Researcher: What surface does the binder cover on this target, a DksA C4-type domain-containing protein from Streptomyces? These are the sequences.

Target: MPIARRLEKKRTLLEWLRYQAAVTEREIHELESQDAEEKRRREVARRERAWVVSAPRSTEGHPVLHRGNCGLRARYGAGELLDLAGVVGAVEEYPDLEMCEVCAPWGSLGIDKPADRPMRTAEAEFP

Starting binder: SNMTKEELRELIATLRNHIPMFQANIEAEEAAGRTGSRWYALLRTVKSQKETMLAEAIRELNA

The two are predicted to dock like this:
């Protein structure tokens, strides 16, 4: 077979491979976009099904339970995501645990908002 | 026993602090009329468990 015919056949094959590569690159880009969206949906669902305890804002504050997707969680940042058993453990550990009024974690726990505890009135030297 | 006397005294102090707080939470739910809820049942269970732990820790300290 003449060298010129062999060159022509290789060039035609290269053009076909370039076309197939372009199709494949487009399909990869679509799959990467779909994969990224699926990962976002899973992470949102994981946070929606989870909770976190934030440290008190001051030495006189209380630990606070949030939903895993609560925006206030980001300011206090470091809490481990808890499942239901983890929430039970937090209740056992922190008798003064409050629930975030912004994200309303009682809703995802399937309970009513806990009743406000009566504040013990200090017998102050005033009035 | 697995715990030192110092560890037992710390546990007892913690339980004596916690139990009244759980009792206050239980009374708040009772005042709100929510005694049939899973939350109320959890509070009762946790308080009872801590009372049992307290009694056991006191017995172990005094052994």
């Amino acid at each position: 077979m003449p060298i010129a015919r062999r060159l022509e056949k290789k060039r035609t094959l290269l053009e076909w491979l370039r076309y197939q590569a372009a199709v494949t690159e487009r399909e990869i880009h679509e799959l990467e976009s779909q994969d990224a969206e699926e990962k976002r949906r899973r992470e949102v669902a994981r946070r929606e099904r989870a909770w976190v305890v934030s440290a008190p804002r001051s030495t006189e504050g209380h630990p606070v339970l949030h939903r895993g997707n609560c925006g206030l969680r980001a300011r206090y940042g470091a809490g481990e995501l808890l499942d239901l058993a983890g929430v039970v453990g937090a209740v056992e550990e922190y008798p003064d645990l409050e629930m975030c009024e912004v994200c309303a974690p009682w809703g995802s726990l399937g309970i009513d908002k806990p009743a406000d505890r009566p504040m013990r009135t200090a017998e102050a030297e005033f009035p | 026993s697995n715990m030192t006397k110092e560890e037992l005294r710390e546990l007892i102090a913690t339980l004596r602090n916690h139990i009244p707080m759980f009792q206050a939470n239980i009374e708040a739910e009772e005042a709100a009329g929510r005694t049939g809820s899973r939350w109320y049942a959890l509070l009762r269970t946790v308080k009872s468990q801590k009372e049992t732990m307290l009694a056991e820790a006191i017995r172990e300290l005094n052994a």

Modeller: The minibinder's two helices and connecting loop cover a helical patch around target V88, V91 and E92, plus loops carrying P95 and K113 to R117. Every structure and binding effect here is a computed prediction, not a measurement. Each mutant is compared with the template, the best design so far.

Researcher: What does E29Q/R38P do? Binder E29 and R38 hydrogen-bond to the backbone of target A115 and G110, respectively.

Modeller: Predicted binding is greatly reduced, with no reliable pose. Proline may disturb helix 2 and cannot make arginine's bond, but the changes are not separated.

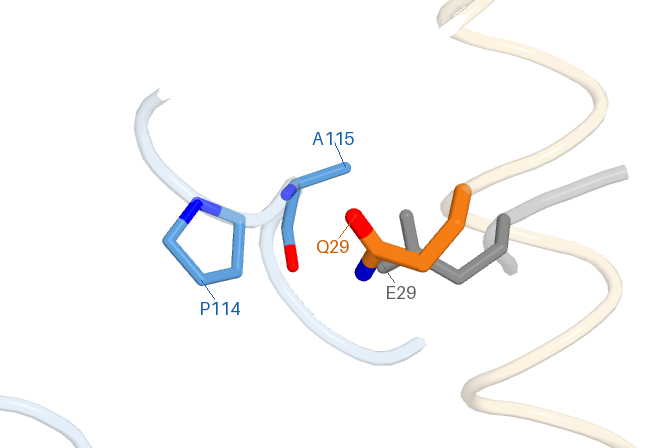
E29Q near target P114 and A115, with the old side chain gray, the new one orange and target residues blue. In every panel, a dashed line is a polar contact in that particular model; some don't hold up in repeat predictions, and the text doesn't count them.

Researcher: And Q49N? In helix 2, Q49 only grazes target E92.

Modeller: It is predicted to be beneficial and enters the template. The shorter N49 has no lasting target contact, so the contacts leave the gain unexplained.

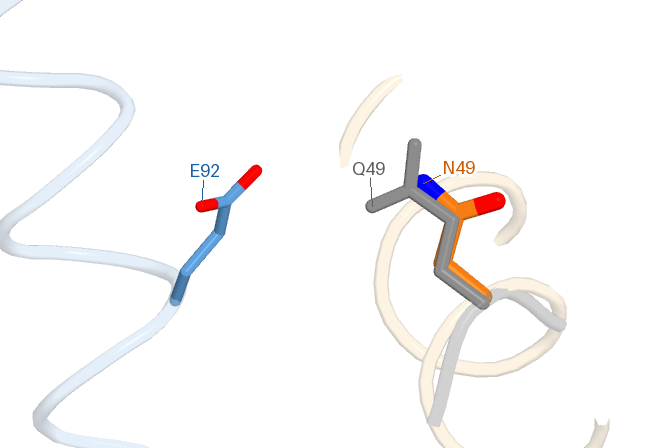
Q49N beside target E92.

Researcher: Next is M21R/R34M/S48E/K50R. M21 rests on target P95 and D96, R34 and K50 bond to the backbone of K113 and E92, and S48 has no stable contact.

Modeller: This is predicted to be strongly deleterious, and the placement is uncertain. Putting a charge against P95, or losing the polar group at binder position 34, could be responsible.

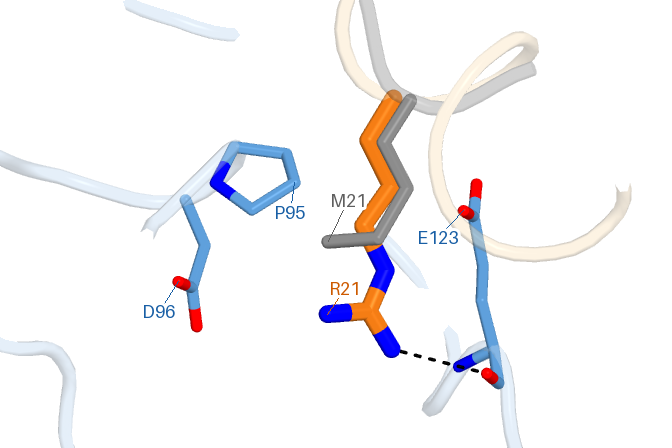
M21R with target P95, D96 and E123.

Researcher: What about A24V/R34Q? A24 has no regular partner, while the loop residue R34 bonds to target K113's backbone.

Modeller: Predicted binding improves, and both changes are kept. Q34 preserves the bond and V24 brushes target P118, while binder A28 gains contact with R117 and E29 with P114. Helix 1 may sit more snugly against the target loop, though either change could account for that.

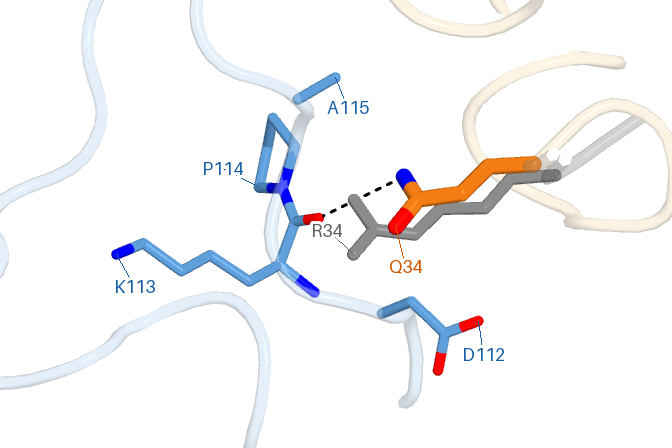
R34Q with target D112 to A115.

Researcher: How does N17R fare? N17, in helix 1, has no consistent target contact.

Modeller: It is predicted to be neutral, so N17 stays. Arginine finds no partner either.

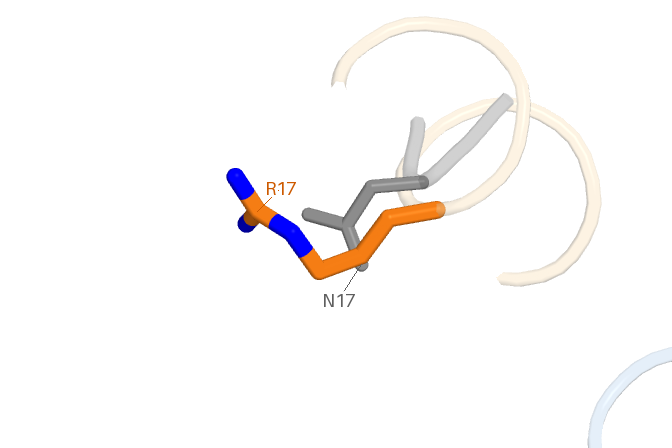
N17R, with no target residue close enough to draw.

Researcher: Take H18Y/F22K/E29I/K50N. H18 touches target P95, F22 touches V91 and P95, and E29 and K50 bond to the backbone of A115 and E92.

Modeller: Predicted binding falls sharply, and no dependable pose emerges. Lysine brings charge to a nonpolar patch, isoleucine's side chain cannot hydrogen-bond, and asparagine has less reach than lysine. Any of these might matter.

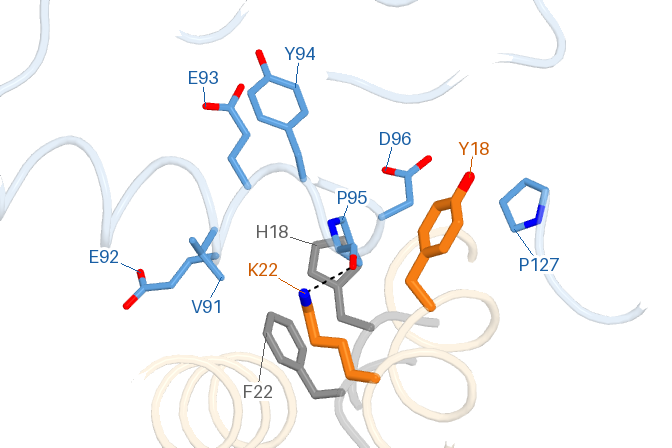
F22K and H18Y with target V91 to D96.

Researcher: And E10K/F22L/N25S/E29Q? E10 has no steady partner, and F22 covers target V91 and P95. N25 bonds to R117 and the P95 backbone, and E29 to the A115 backbone.

Modeller: The set is predicted to be beneficial and becomes the template. L22 retains P95, S25 the R117 bond and Q29 the A115 bond, while K10 remains unengaged. Binder M21's backbone now bonds to R117, V24 replaces A28 against that arginine, and Q34 meets P114. Smaller side chains at 22 and 25 may let the target loop settle closer, but no change earns individual credit. E29Q's presence here also points to R38P as the likelier problem in the first mutant.

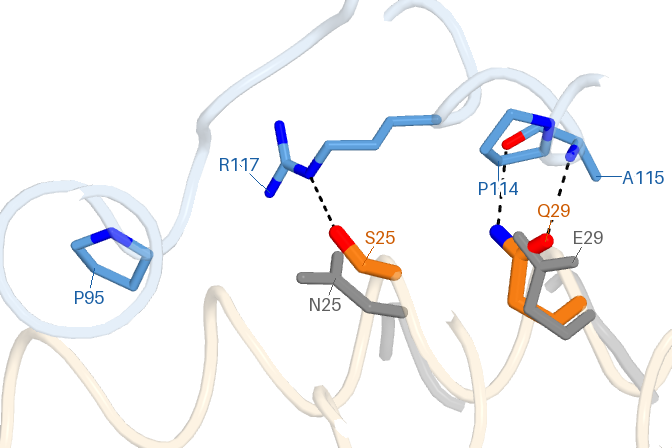
N25S and E29Q with target P95, P114, A115 and R117.

Researcher: What of M53R? M53, in helix 2, makes no sustained target contact.

Modeller: Predicted binding is essentially unchanged, and the template keeps methionine. R53 likewise stays clear of the interface.

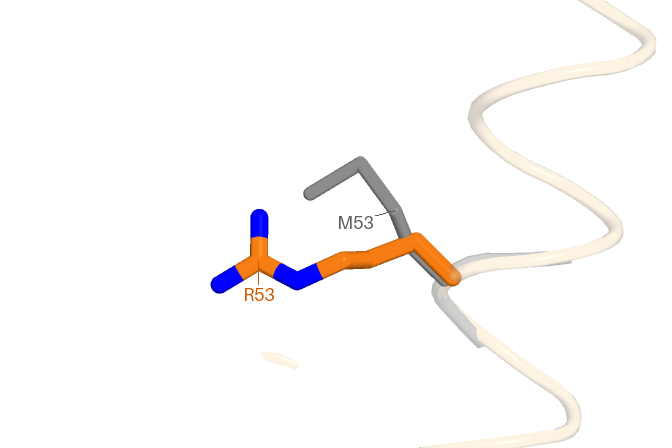
M53R, with no target residue near enough to show.

Researcher: Now H18M/Q34I. H18 lies against target P95, and Q34 bonds to the K113 and A115 backbone.

Modeller: The pair is predicted to be highly deleterious, leaving the pose unresolved. Isoleucine cannot replace the amide's hydrogen bonds, a plausible cause, though losing histidine may contribute.

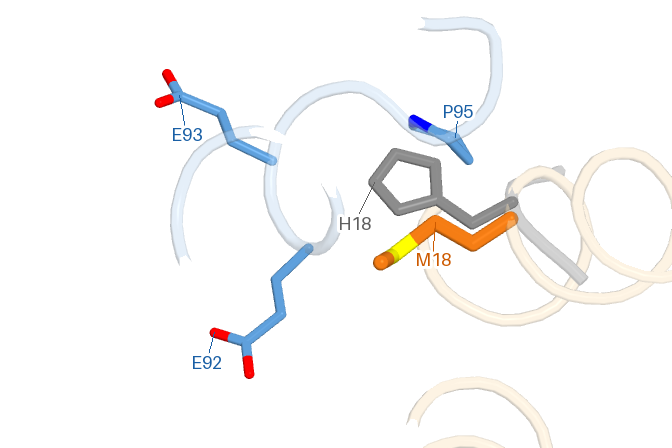
H18M overlaid on the template's pose, with target E92, E93 and P95.

Researcher: How about Q29R/Q34N/W39N/L42V? Q29 and Q34 bond to the target loop's backbone, W39 nestles among V91, M99, I111 and P114, and L42 contacts V88 and V91.

Modeller: Predicted binding is much reduced, and the binder docks differently. R29 bonds to target V91's backbone, N34 loses contact, N39 bonds to V91, Y94 and R117, and V42 meets M99 and P114. Removing the large indole from its hydrophobic pocket probably helps dislodge the original arrangement.

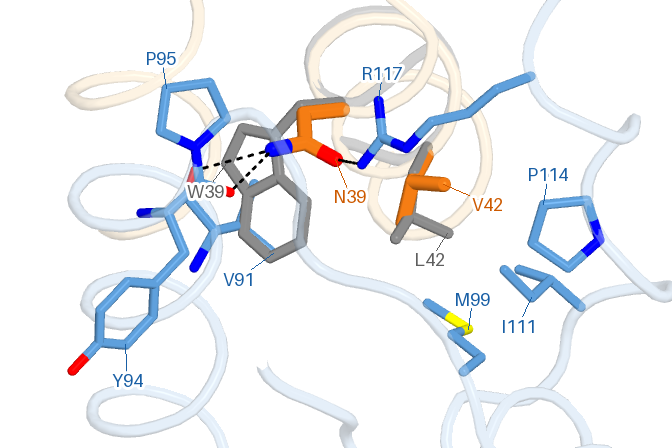
W39N and L42V with target V91, Y94, M99, P114 and R117, the old binder overlaid on the new pose.

Researcher: And V46I alone? V46, in helix 2, sits against target V91 and E92.

Modeller: That is predicted to be severely deleterious. The binder shifts, I46 merely skims target L109 and I111, and binder L42 loses V91. The original site apparently has no room for an extra methylene group.

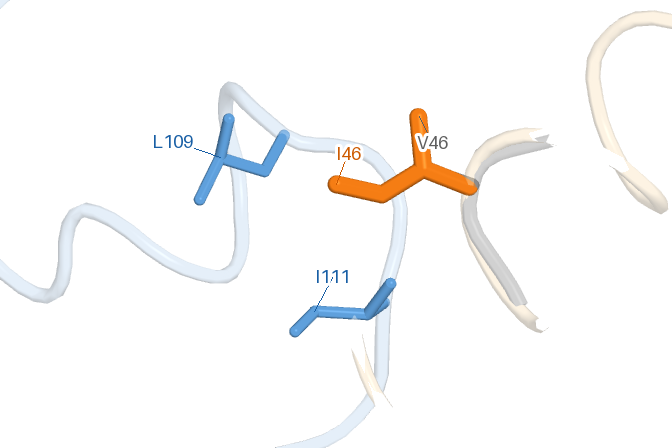
V46I with target L109 and I111, the old binder overlaid on the new pose.

Researcher: What happens with L22V/Q29K? L22 leans on target P95, and Q29 bonds to A115's backbone.

Modeller: Predicted binding drops steeply, with no trustworthy pose. Valine may be too short to reach P95, and lysine adds positive charge near target K113 and R117.

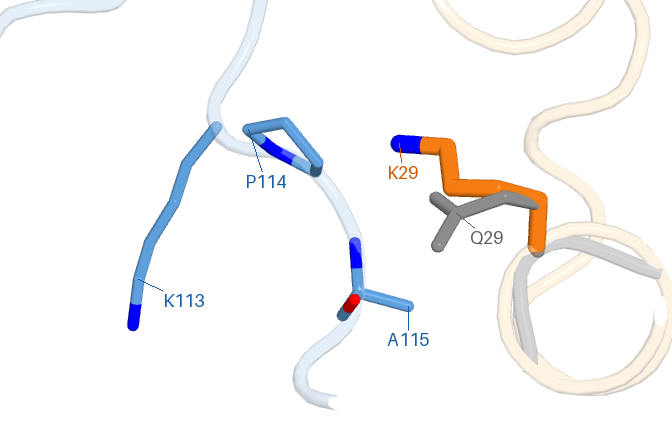
Q29K overlaid on the template's pose, with target K113, P114 and A115.

Researcher: Consider S25D/Q29E. S25 bonds to target R117, and Q29 to the A115 backbone.

Modeller: This mutant is predicted to be very deleterious, and its position is undetermined. Earlier templates accommodate E29, so suspicion falls more on D25. Aspartate could pair with arginine, but here it would also bring a charge close to target D96 and backbone carbonyls.

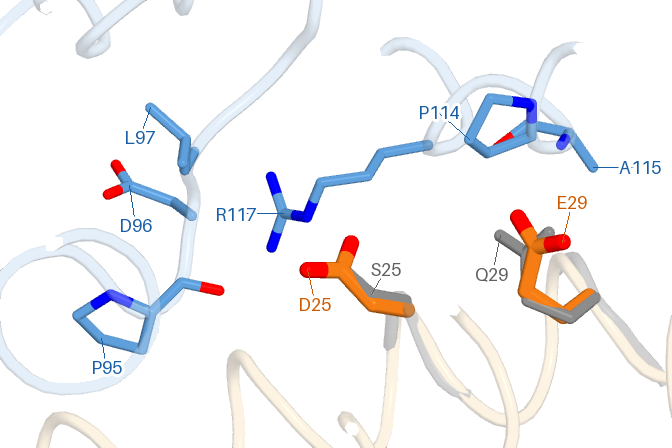
Q29E and S25D overlaid on the template's pose, with target P95, D96, A115 and R117.

Researcher: And L22T/L42M? L22 contacts target P95, and L42 contacts V88 and V91.

Modeller: Predicted binding is heavily reduced. M42 still meets both valines, whereas T22 hardly reaches P95 and binder V24 loses R117. As with the valine mutant, this suggests that a short, beta-branched residue suits position 22 poorly, although neither mutant isolates it.

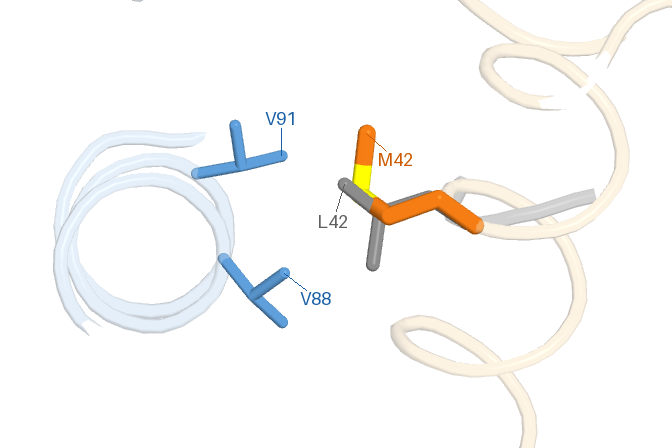
L42M with target V88 and V91.

Researcher: Then H18L/M21I/R38P/W39R? H18 and M21 touch target P95, R38 grazes I111, and W39 fills the pocket by V91 and M99.

Modeller: Together they are predicted to be strongly deleterious, without a credible pose. A charge in the hydrophobic pocket, proline in helix 2 and altered packing around P95 are all possible causes.

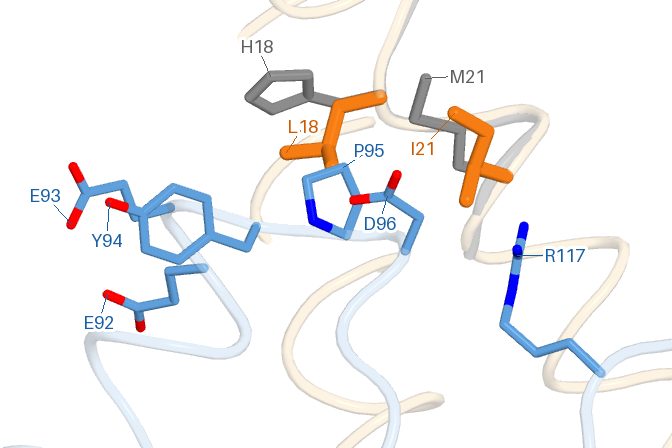
M21I and H18L overlaid on the template's pose, with target E92 to D96 and R117.

Researcher: What does N17R do in the present template, where N17 still lacks a partner?

Modeller: Again predicted binding is about unchanged, and the change is not adopted. R17 still does not engage the target.

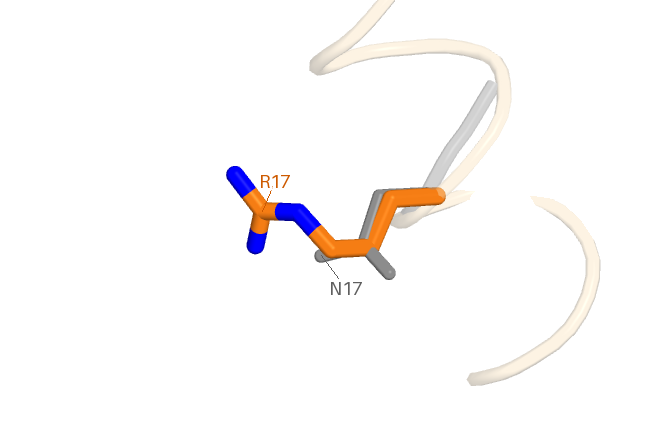
N17R, with no target residue within drawing range.

Researcher: And A28R/K50E? A28 lightly touches target A115, D116 and P118, while K50 lies along E92 and bonds to its backbone.

Modeller: Predicted binding is far weaker, and the pose is unreliable. Glutamate cannot donate lysine's hydrogen bond and probably repels E92. Arginine might also crowd the target loop.

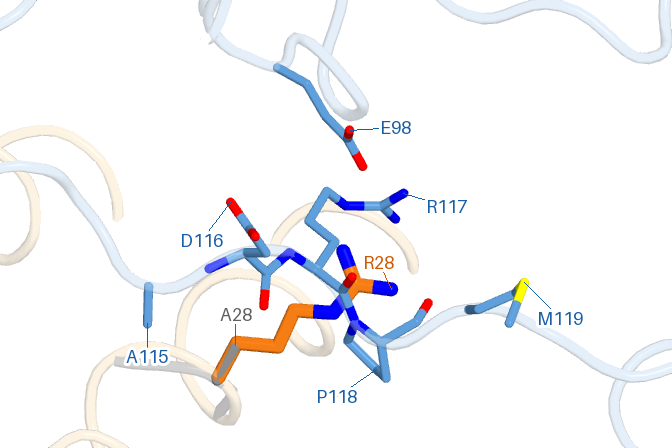
A28R overlaid on the template's pose, with target A115 to M119.

Researcher: What about Q29E/Q34R, restoring both starting residues? Q29 bonds to target A115's backbone, and Q34 to that of K113 and A115.

Modeller: It is predicted to be deleterious, so the glutamines stay. E29 holds its bond, but R34 retains only K113. Binder M21 loses its R117 bond, and V24 loses P118. Neutral amides, which both donate and accept hydrogen bonds, seem to suit this exposed backbone better than the charged pair.

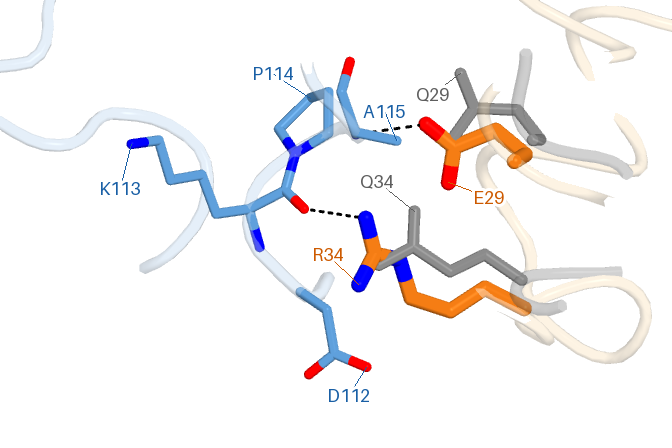
Q34R and Q29E with target D112 to A115.

Researcher: Which design comes out best overall?

Modeller: The template carrying E10K/F22L/A24V/N25S/E29Q/R34Q/Q49N. Its predicted binding is greatly improved over the start, and its interface is modelled with confidence.

Final binder: SNMTKEELRKLIATLRNHIPMLQVSIEAQEAAGQTGSRWYALLRTVKSNKETMLAEAIRELNA

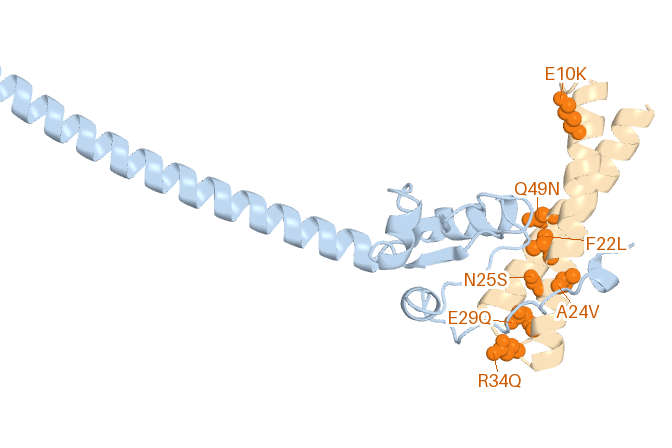
The final complex, target pale blue and binder pale orange, with side chains that differ from the start as orange spheres.

Researcher: So what does this target want from a binder?

Modeller: The predictions favor hydrophobic packing edged by hydrogen bonds, mostly to the target's backbone. Binder W39 fills the pocket formed by target V91, M99, I111 and P114, with L42 and a small V46 against the neighboring helix. Binder H18, M21 and L22 surround target P95, while V24 and a small, polar S25 meet R117. Glutamines at binder 29 and 34 suit the K113 to A115 backbone, and K50 suits target E92.

They disfavor extra bulk at binder position 46, where the evidence is most direct. Combined changes also argue against proline at 38, polar replacements for W39, short branched residues at 22, nonpolar residues at 34, and acids at 25 or 50. Arginine at 17 or 53 offers no predicted gain.